# Substitutions in an antibody Fv against Streptomyces EspC

The surface this antibody covers is mostly helical, with a little loop at its margins. It mixes arginines, acidic side chains and a histidine with small nonpolar residues such as alanine and valine. It belongs to the excreted virulence factor EspC of the type VII ESX system, from Streptomyces sp. Ag109_O5-10, and the sequence used here may be just one domain of that protein.

Target sequence: MDMSSREIRMPLGEIVAVLQDLNEFVVSLDRLGSRQAAGTADEHTVVKFIADWDVARRLARARHVISVALDAQLSEEDNAEIDALCDQGHFYGTDGATSPSTDQSG

Starting Fv, heavy and light variable domains: VH: EVQLVQSGAEVKKPGASVKVSCKASGFKSNNYELHWVRQRPGQGLEWIGWIFVLEGTTMFDPKFQGKARITVDASISTAYLELSRLRSDDTAVYYCSRRRFEYWGQGTLVTVSS VL: AVVMTQTPLSLPVTLGQPASISCKSSQSLVYAGEYTLLNWFQQRPGQSPKRLIYLASKRASGVPDRFSGSGSGTDFTLKISRVEAEDLGVYYCWQYVSEPPTFGQGTKLEIK

Every structure described here, and every gain, loss or tie, is computed rather than measured. Residues labelled heavy or light belong to the antibody, and numbering runs sequentially along each chain. Each mutant is built on, and compared with, the best design so far, called the template.

## Heavy E55F

Predicted affinity for heavy E55F is sharply down. In the template, heavy Glu55 in CDR-H2 lies against target Arg63 and forms a salt bridge with it. Phenylalanine cannot supply that negative charge, and the mutant cannot be placed reliably on the target. The lost charge pair is a likely cause, although the bulk of the ring may also matter.

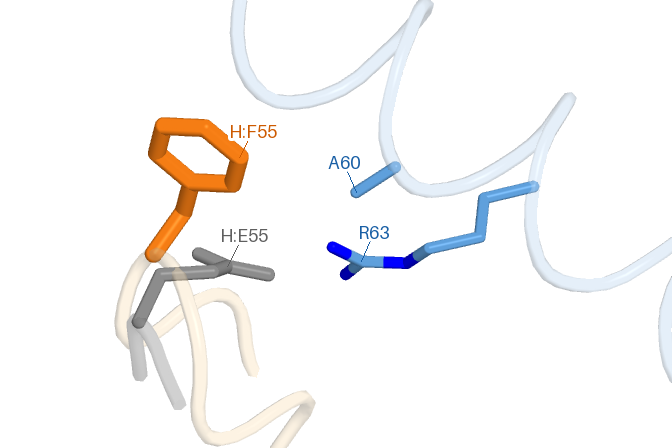
Heavy E55F laid onto the template's pose near target Ala60 and Arg63, with the old side chain gray, the new one orange and target residues blue. In every panel, a dashed line is a polar contact in that particular model; the description keeps to bonds found in a majority of the models.

## Heavy W50G

In the heavy W50G mutant, modelled recognition of the target is much poorer. Heavy Trp50, in CDR-H2, rests against target His64. Glycine removes the whole side chain, and no dependable binding arrangement emerges. The indole probably both gives the histidine a broad surface and supports the antibody residues around it.

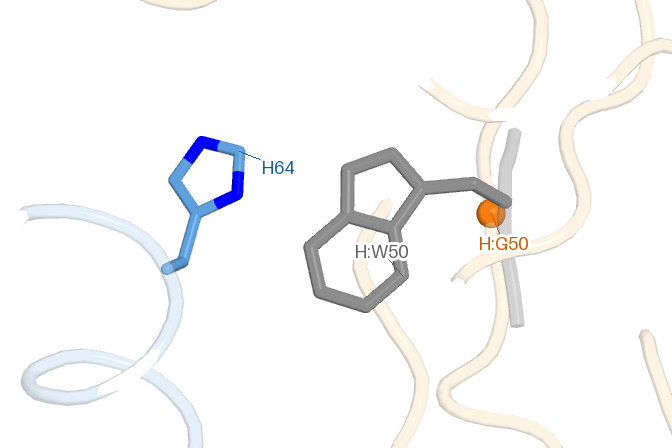
Heavy W50G beside target His64.

## Heavy S29G + E33D

Combining heavy S29G + E33D greatly weakens predicted affinity. Both positions lie in CDR-H1. Heavy Ser29 hydrogen-bonds to the backbone of target Asp83 and touches Asp83 and Asp87, while heavy Glu33 hydrogen-bonds to target His64. Glycine has no hydroxyl, and aspartate holds its carboxylate one carbon closer to the backbone. The mutant's placement is uncertain, and either substitution could be responsible.

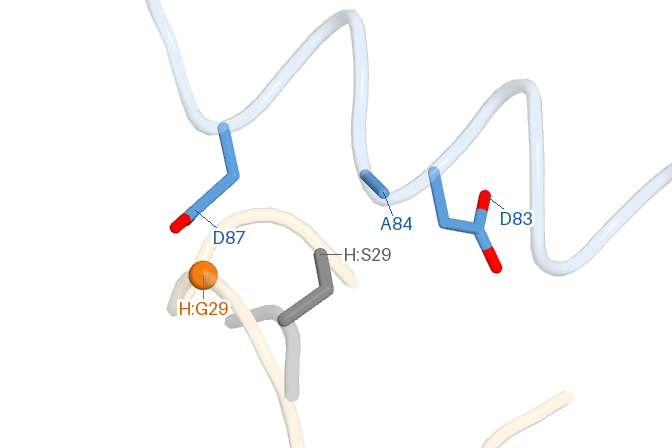
Heavy S29G laid onto the template's pose near target Asp83, Ala84 and Asp87.

## Heavy E55D + light A56L

The heavy E55D + light A56L mutant is expected to bind more strongly. Heavy Asp55 keeps the salt bridge to target Arg63, though it gives up the packing that the longer glutamate provided. Light position 56, in CDR-L2, makes no lasting target contact as either alanine or leucine. Elsewhere, light Glu99 now nestles against target His64.

A shorter acid has fewer rotatable bonds to immobilize, which might help, but the gain cannot be assigned to one substitution. Both are carried forward in the new template.

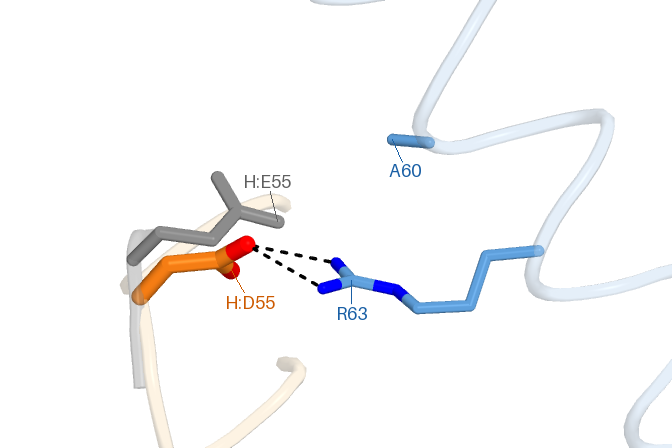
Heavy E55D beside target Ala60 and Arg63.

## Heavy F52Y + light Y31R

For heavy F52Y + light Y31R, the affinity prediction falls steeply. Heavy Phe52 in CDR-H2 leans on target Arg63. Light Tyr31 in CDR-L1 covers target Pro11 and Ala69 and hydrogen-bonds to Glu14. One substitution adds a hydroxyl to a packed ring, and the other replaces a ring with a flexible cation. Arginine could in principle pair with target Glu14, but the model finds no convincing complex, and the two effects cannot be separated.

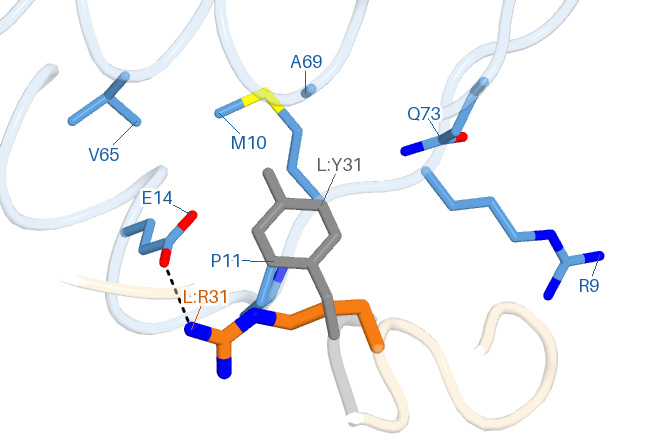
Light Y31R among target residues including Arg9, Pro11, Glu14 and Ala69.

## Heavy D55V

With heavy D55V, predicted recognition of the target is poorer. Valine loses the salt bridge to target Arg63 and makes no persistent contact of its own. That arginine instead engages heavy Asn31 and Glu33, and comes close to the like charge of heavy Arg99. Heavy Leu54 also loses touch with target Phe91.

Two different hydrophobic residues have now scored poorly at heavy position 55, which suggests that target Arg63 needs an acidic partner here.

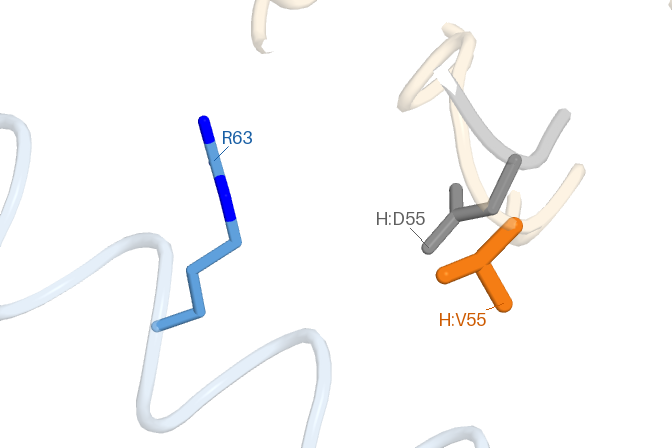
Heavy D55V beside target Arg63.

## Light Y31L + E99Q

Light Y31L + E99Q causes a large drop in computed affinity. Leucine at light position 31 remains hydrophobic but cannot reproduce the tyrosine's hydrogen bond to target Glu14. In CDR-L3, light Glu99 touches and hydrogen-bonds to target His64, and glutamine keeps its shape while removing its charge.

The mutant has no trustworthy pose to inspect. Both mutants lacking light Tyr31 fare very badly, which hints that it matters, but each carries a second substitution.

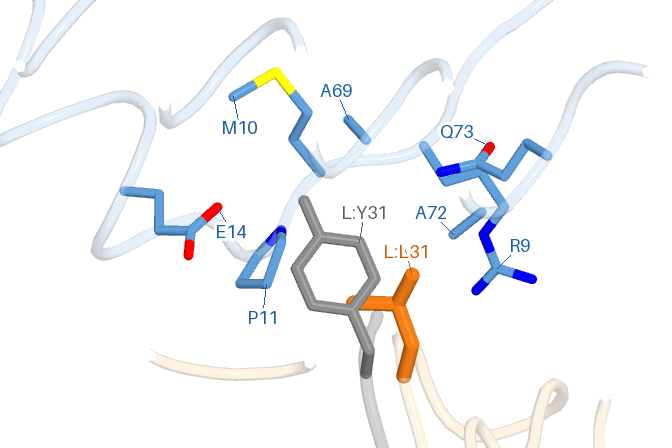
Light Y31L laid onto the template's pose near target Pro11, Glu14 and Ala69.

## Heavy T57N + light P100F

The heavy T57N + light P100F mutant is predicted to bind about as strongly as the template. Heavy Thr57 in CDR-H2 sits against target Ala60, whereas asparagine only grazes Ala56, Ala60 and Arg63. Light position 100, in CDR-L3, has no steady hold on the target with either side chain.

Target His64 changes partners, losing contacts with heavy Glu33, heavy Trp50 and light Glu99 and gaining light Tyr96 and the backbone of light Val97. These exchanges may roughly cancel. Neither substitution is kept.

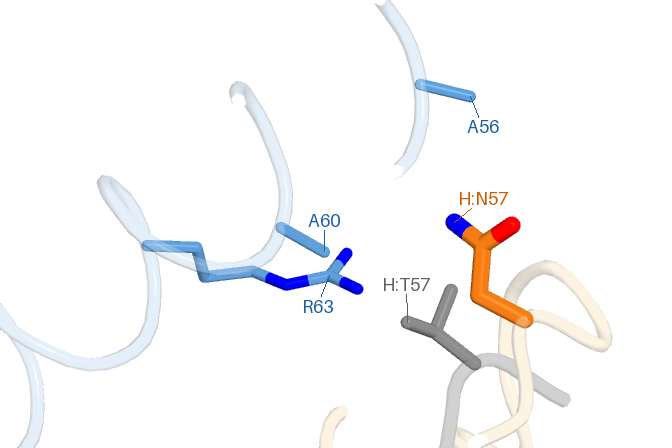
Heavy T57N beside target Ala56, Ala60 and Arg63.

## Heavy N30R

Heavy N30R registers a decrease in predicted affinity. Heavy Asn30 in CDR-H1 uses its backbone to hydrogen-bond to target Asp87. Arginine instead forms a salt bridge with target Asp83 and a hydrogen bond to Ser67, and the antibody shifts on the target. Heavy Ser29 takes over the backbone bond to Asp87, but it and heavy Asn31 lose their packing on Asp83. The new salt bridge apparently fails to repay the disturbance to its neighbors.

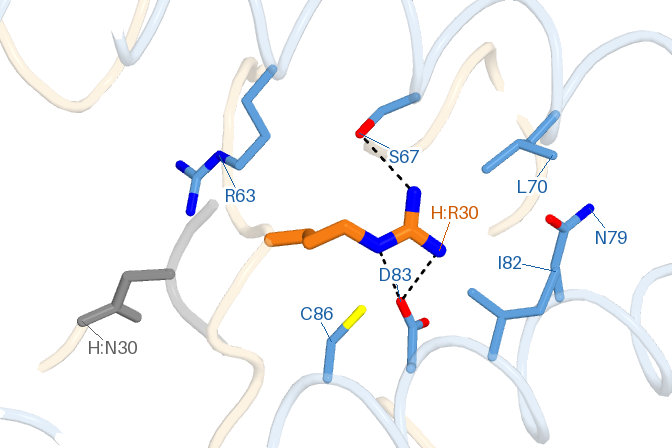
Heavy N30R, with the old binder laid onto the new pose, near target Ser67, Asn79 and Asp83.

## Heavy F101L

In the heavy F101L mutant, computed recognition of the target is better. Neither phenylalanine nor leucine at this CDR-H3 position makes sustained contact with the target. The adjacent heavy Arg100, however, gains a hydrogen bond to target Ser67. The smaller side chain may let the loop settle differently, so the benefit is probably indirect. Heavy Leu101 joins the template.

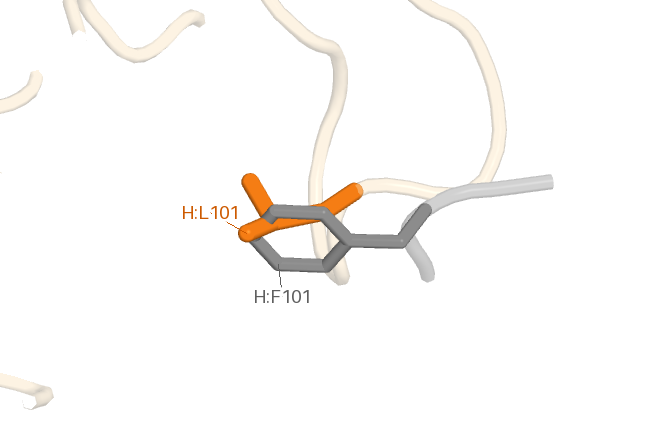
Heavy F101L, with no target residue close enough to be drawn.

## Heavy T57I

Heavy T57I improves predicted affinity for the target. Where threonine touches target Ala60, isoleucine spreads over Ala56, Arg57 and Ala60. Nearby heavy Met59 also comes to rest on target Arg57.

Isoleucine keeps threonine's branched shape but trades the hydroxyl for more hydrocarbon. That plausibly suits a patch made of alanine methyl groups and an arginine's aliphatic stem, which polar asparagine only brushed. This mutant becomes the template.

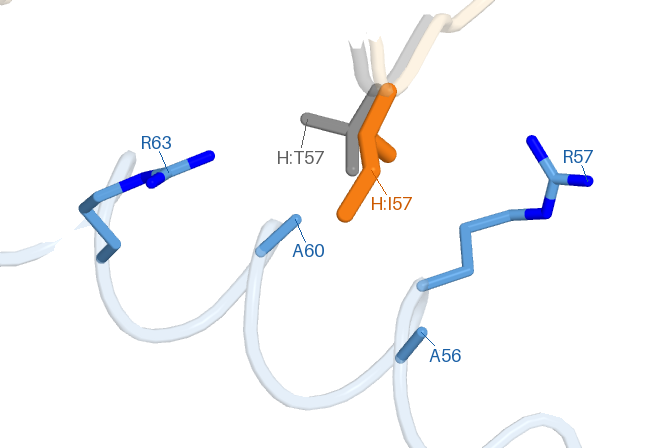
Heavy T57I beside target Ala56, Arg57, Ala60 and Arg63.

## Light L55F

The light L55F mutant is expected to bind less strongly. Light Leu55 in CDR-L2 meets target Ala72, and phenylalanine extends this contact to Asp71. Light Tyr31 gains contacts too, but heavy Trp50, Met59 and Arg99 lose their packing against target His64, Arg57 and Asp71, respectively. The larger ring may nudge the Fv so that light-chain gains come at the heavy chain's expense.

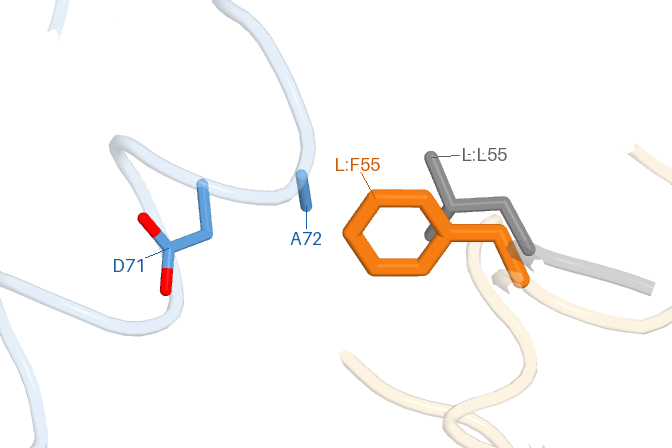
Light L55F beside target Asp71 and Ala72.

## Light L37V

The affinity estimate for light L37V points down. Light Leu37 in CDR-L1 makes only glancing contact with target Val68 and Ala72, and the shorter valine just reaches Ala72. Farther away, heavy Leu54, Met59 and Arg99 lose packing with the target. So small a local change does not readily explain the result, though the leucine may help support the surrounding loops.

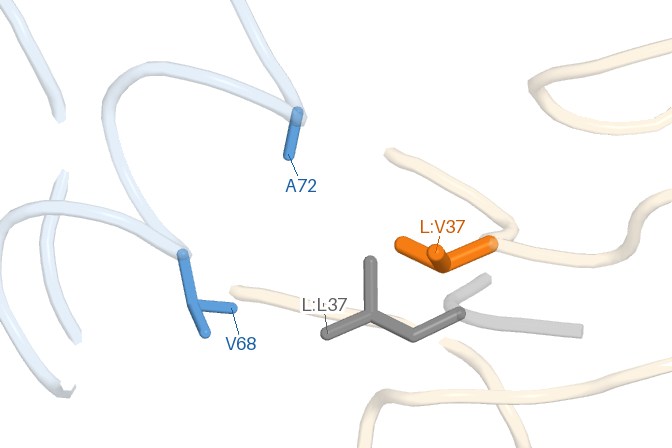
Light L37V beside target Val68 and Ala72.

## Light A32G + L37I

With light A32G + L37I, the model predicts poorer recognition. Light Ala32 in CDR-L1 fits against target Arg9, Met10 and Pro11, and its backbone hydrogen-bonds to Arg9. Glycine retains only a faint contact with Pro11, while light Ile37 skims target Val68 and Ala72 much as leucine does.

Losing the methyl group and loosening the backbone is a plausible cause. However, valine alone at light position 37 is also unfavorable, so isoleucine may contribute.

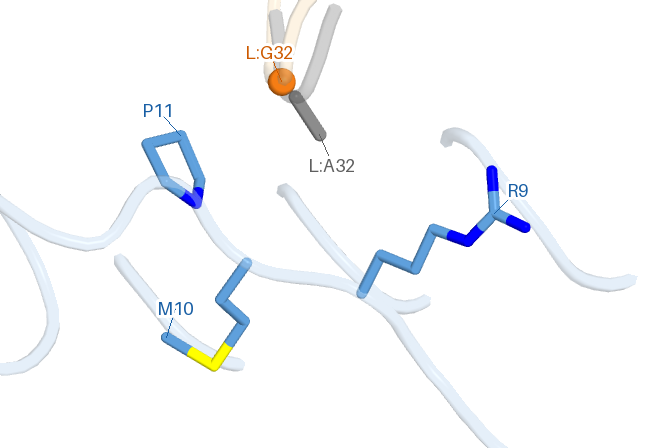
Light A32G beside target Arg9, Met10 and Pro11.

## Heavy R100Y + light Y96F

Heavy R100Y + light Y96F weakens computed affinity. Heavy Arg100 in CDR-H3 forms a salt bridge with target Asp71 and a hydrogen bond to Ser67. Tyrosine preserves the packing on target Val68 and Asp71 and hydrogen-bonds to Asp71 and the Val68 backbone, but it has no positive charge. In CDR-L3, light Phe96 sits more loosely on target Val68 than tyrosine does. The lost salt bridge, the looser packing or both could account for the decline.

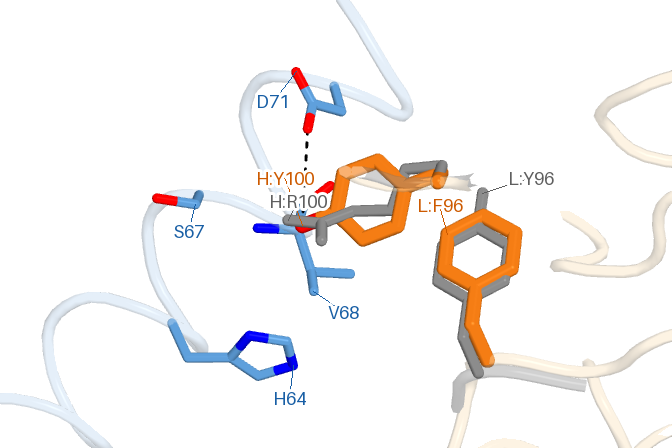
Heavy R100Y + light Y96F near target His64, Ser67, Val68 and Asp71.

## Light Y35N

The light Y35N mutant is predicted to bind about as well as the template. Light Tyr35 in CDR-L1 lies across target Ala72 and Gln73. Asparagine gives up Gln73 but stays against Ala72 and hydrogen-bonds to its backbone. That bond may offset the smaller surface and the loss of the bond between light Ala32 and target Arg9. The template is unchanged.

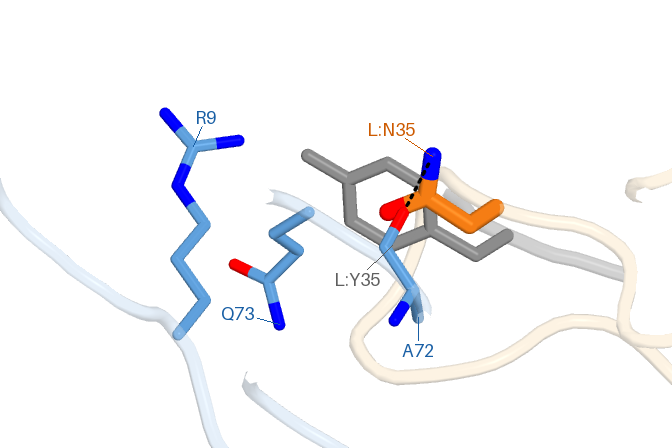
Light Y35N near target Arg9, Ala72 and Gln73.

## The final design

The best design overall carries heavy E55D + T57I + F101L and light A56L. It is predicted to bind far better than the starting Fv, and its interface is modelled with confidence.

Final sequence: VH: EVQLVQSGAEVKKPGASVKVSCKASGFKSNNYELHWVRQRPGQGLEWIGWIFVLDGITMFDPKFQGKARITVDASISTAYLELSRLRSDDTAVYYCSRRRLEYWGQGTLVTVSS VL: AVVMTQTPLSLPVTLGQPASISCKSSQSLVYAGEYTLLNWFQQRPGQSPKRLIYLLSKRASGVPDRFSGSGSGTDFTLKISRVEAEDLGVYYCWQYVSEPPTFGQGTKLEIK

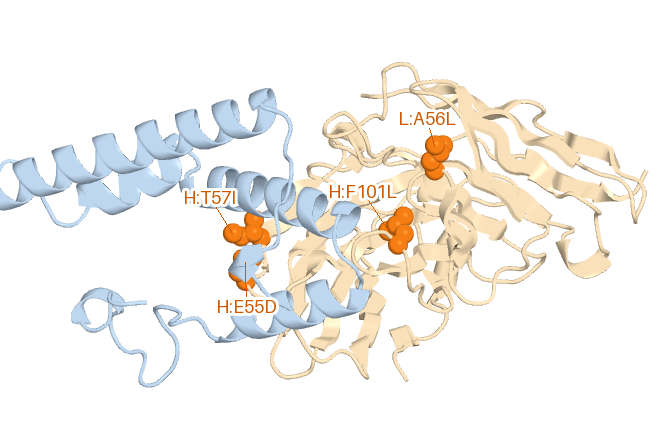
The final complex, with the target pale blue, the binder pale orange and side chains that differ from the start shown as orange spheres.

## What this target wants from a binder

The predictions favor matched charges. Target Arg63 is best met by an acid at heavy position 55, while heavy Arg99 and Arg100 serve the acidic patch around target Asp71 and Asp83. Light Glu34 and Arg51 pair with target Arg9 and Glu76, though neither was varied.

They also favor well-fitted nonpolar surface: heavy Trp50 against target His64, heavy Ile57 over target Ala56, Arg57 and Ala60, and leucine at light positions 37 and 55. On evidence from paired substitutions only, light Tyr31 and Ala32 are worth keeping by the target's N-terminal loop, as are heavy Glu33 and light Glu99 by His64. Light position 35 accepts tyrosine or asparagine, and leucine is preferred to phenylalanine at heavy position 101, away from the target.

The modelling argues against hydrophobic residues at heavy position 55 and against stripping a contacting side chain down to glycine. It also disfavors larger residues, such as heavy Arg30 or light Phe55, that add local contacts while disturbing established ones.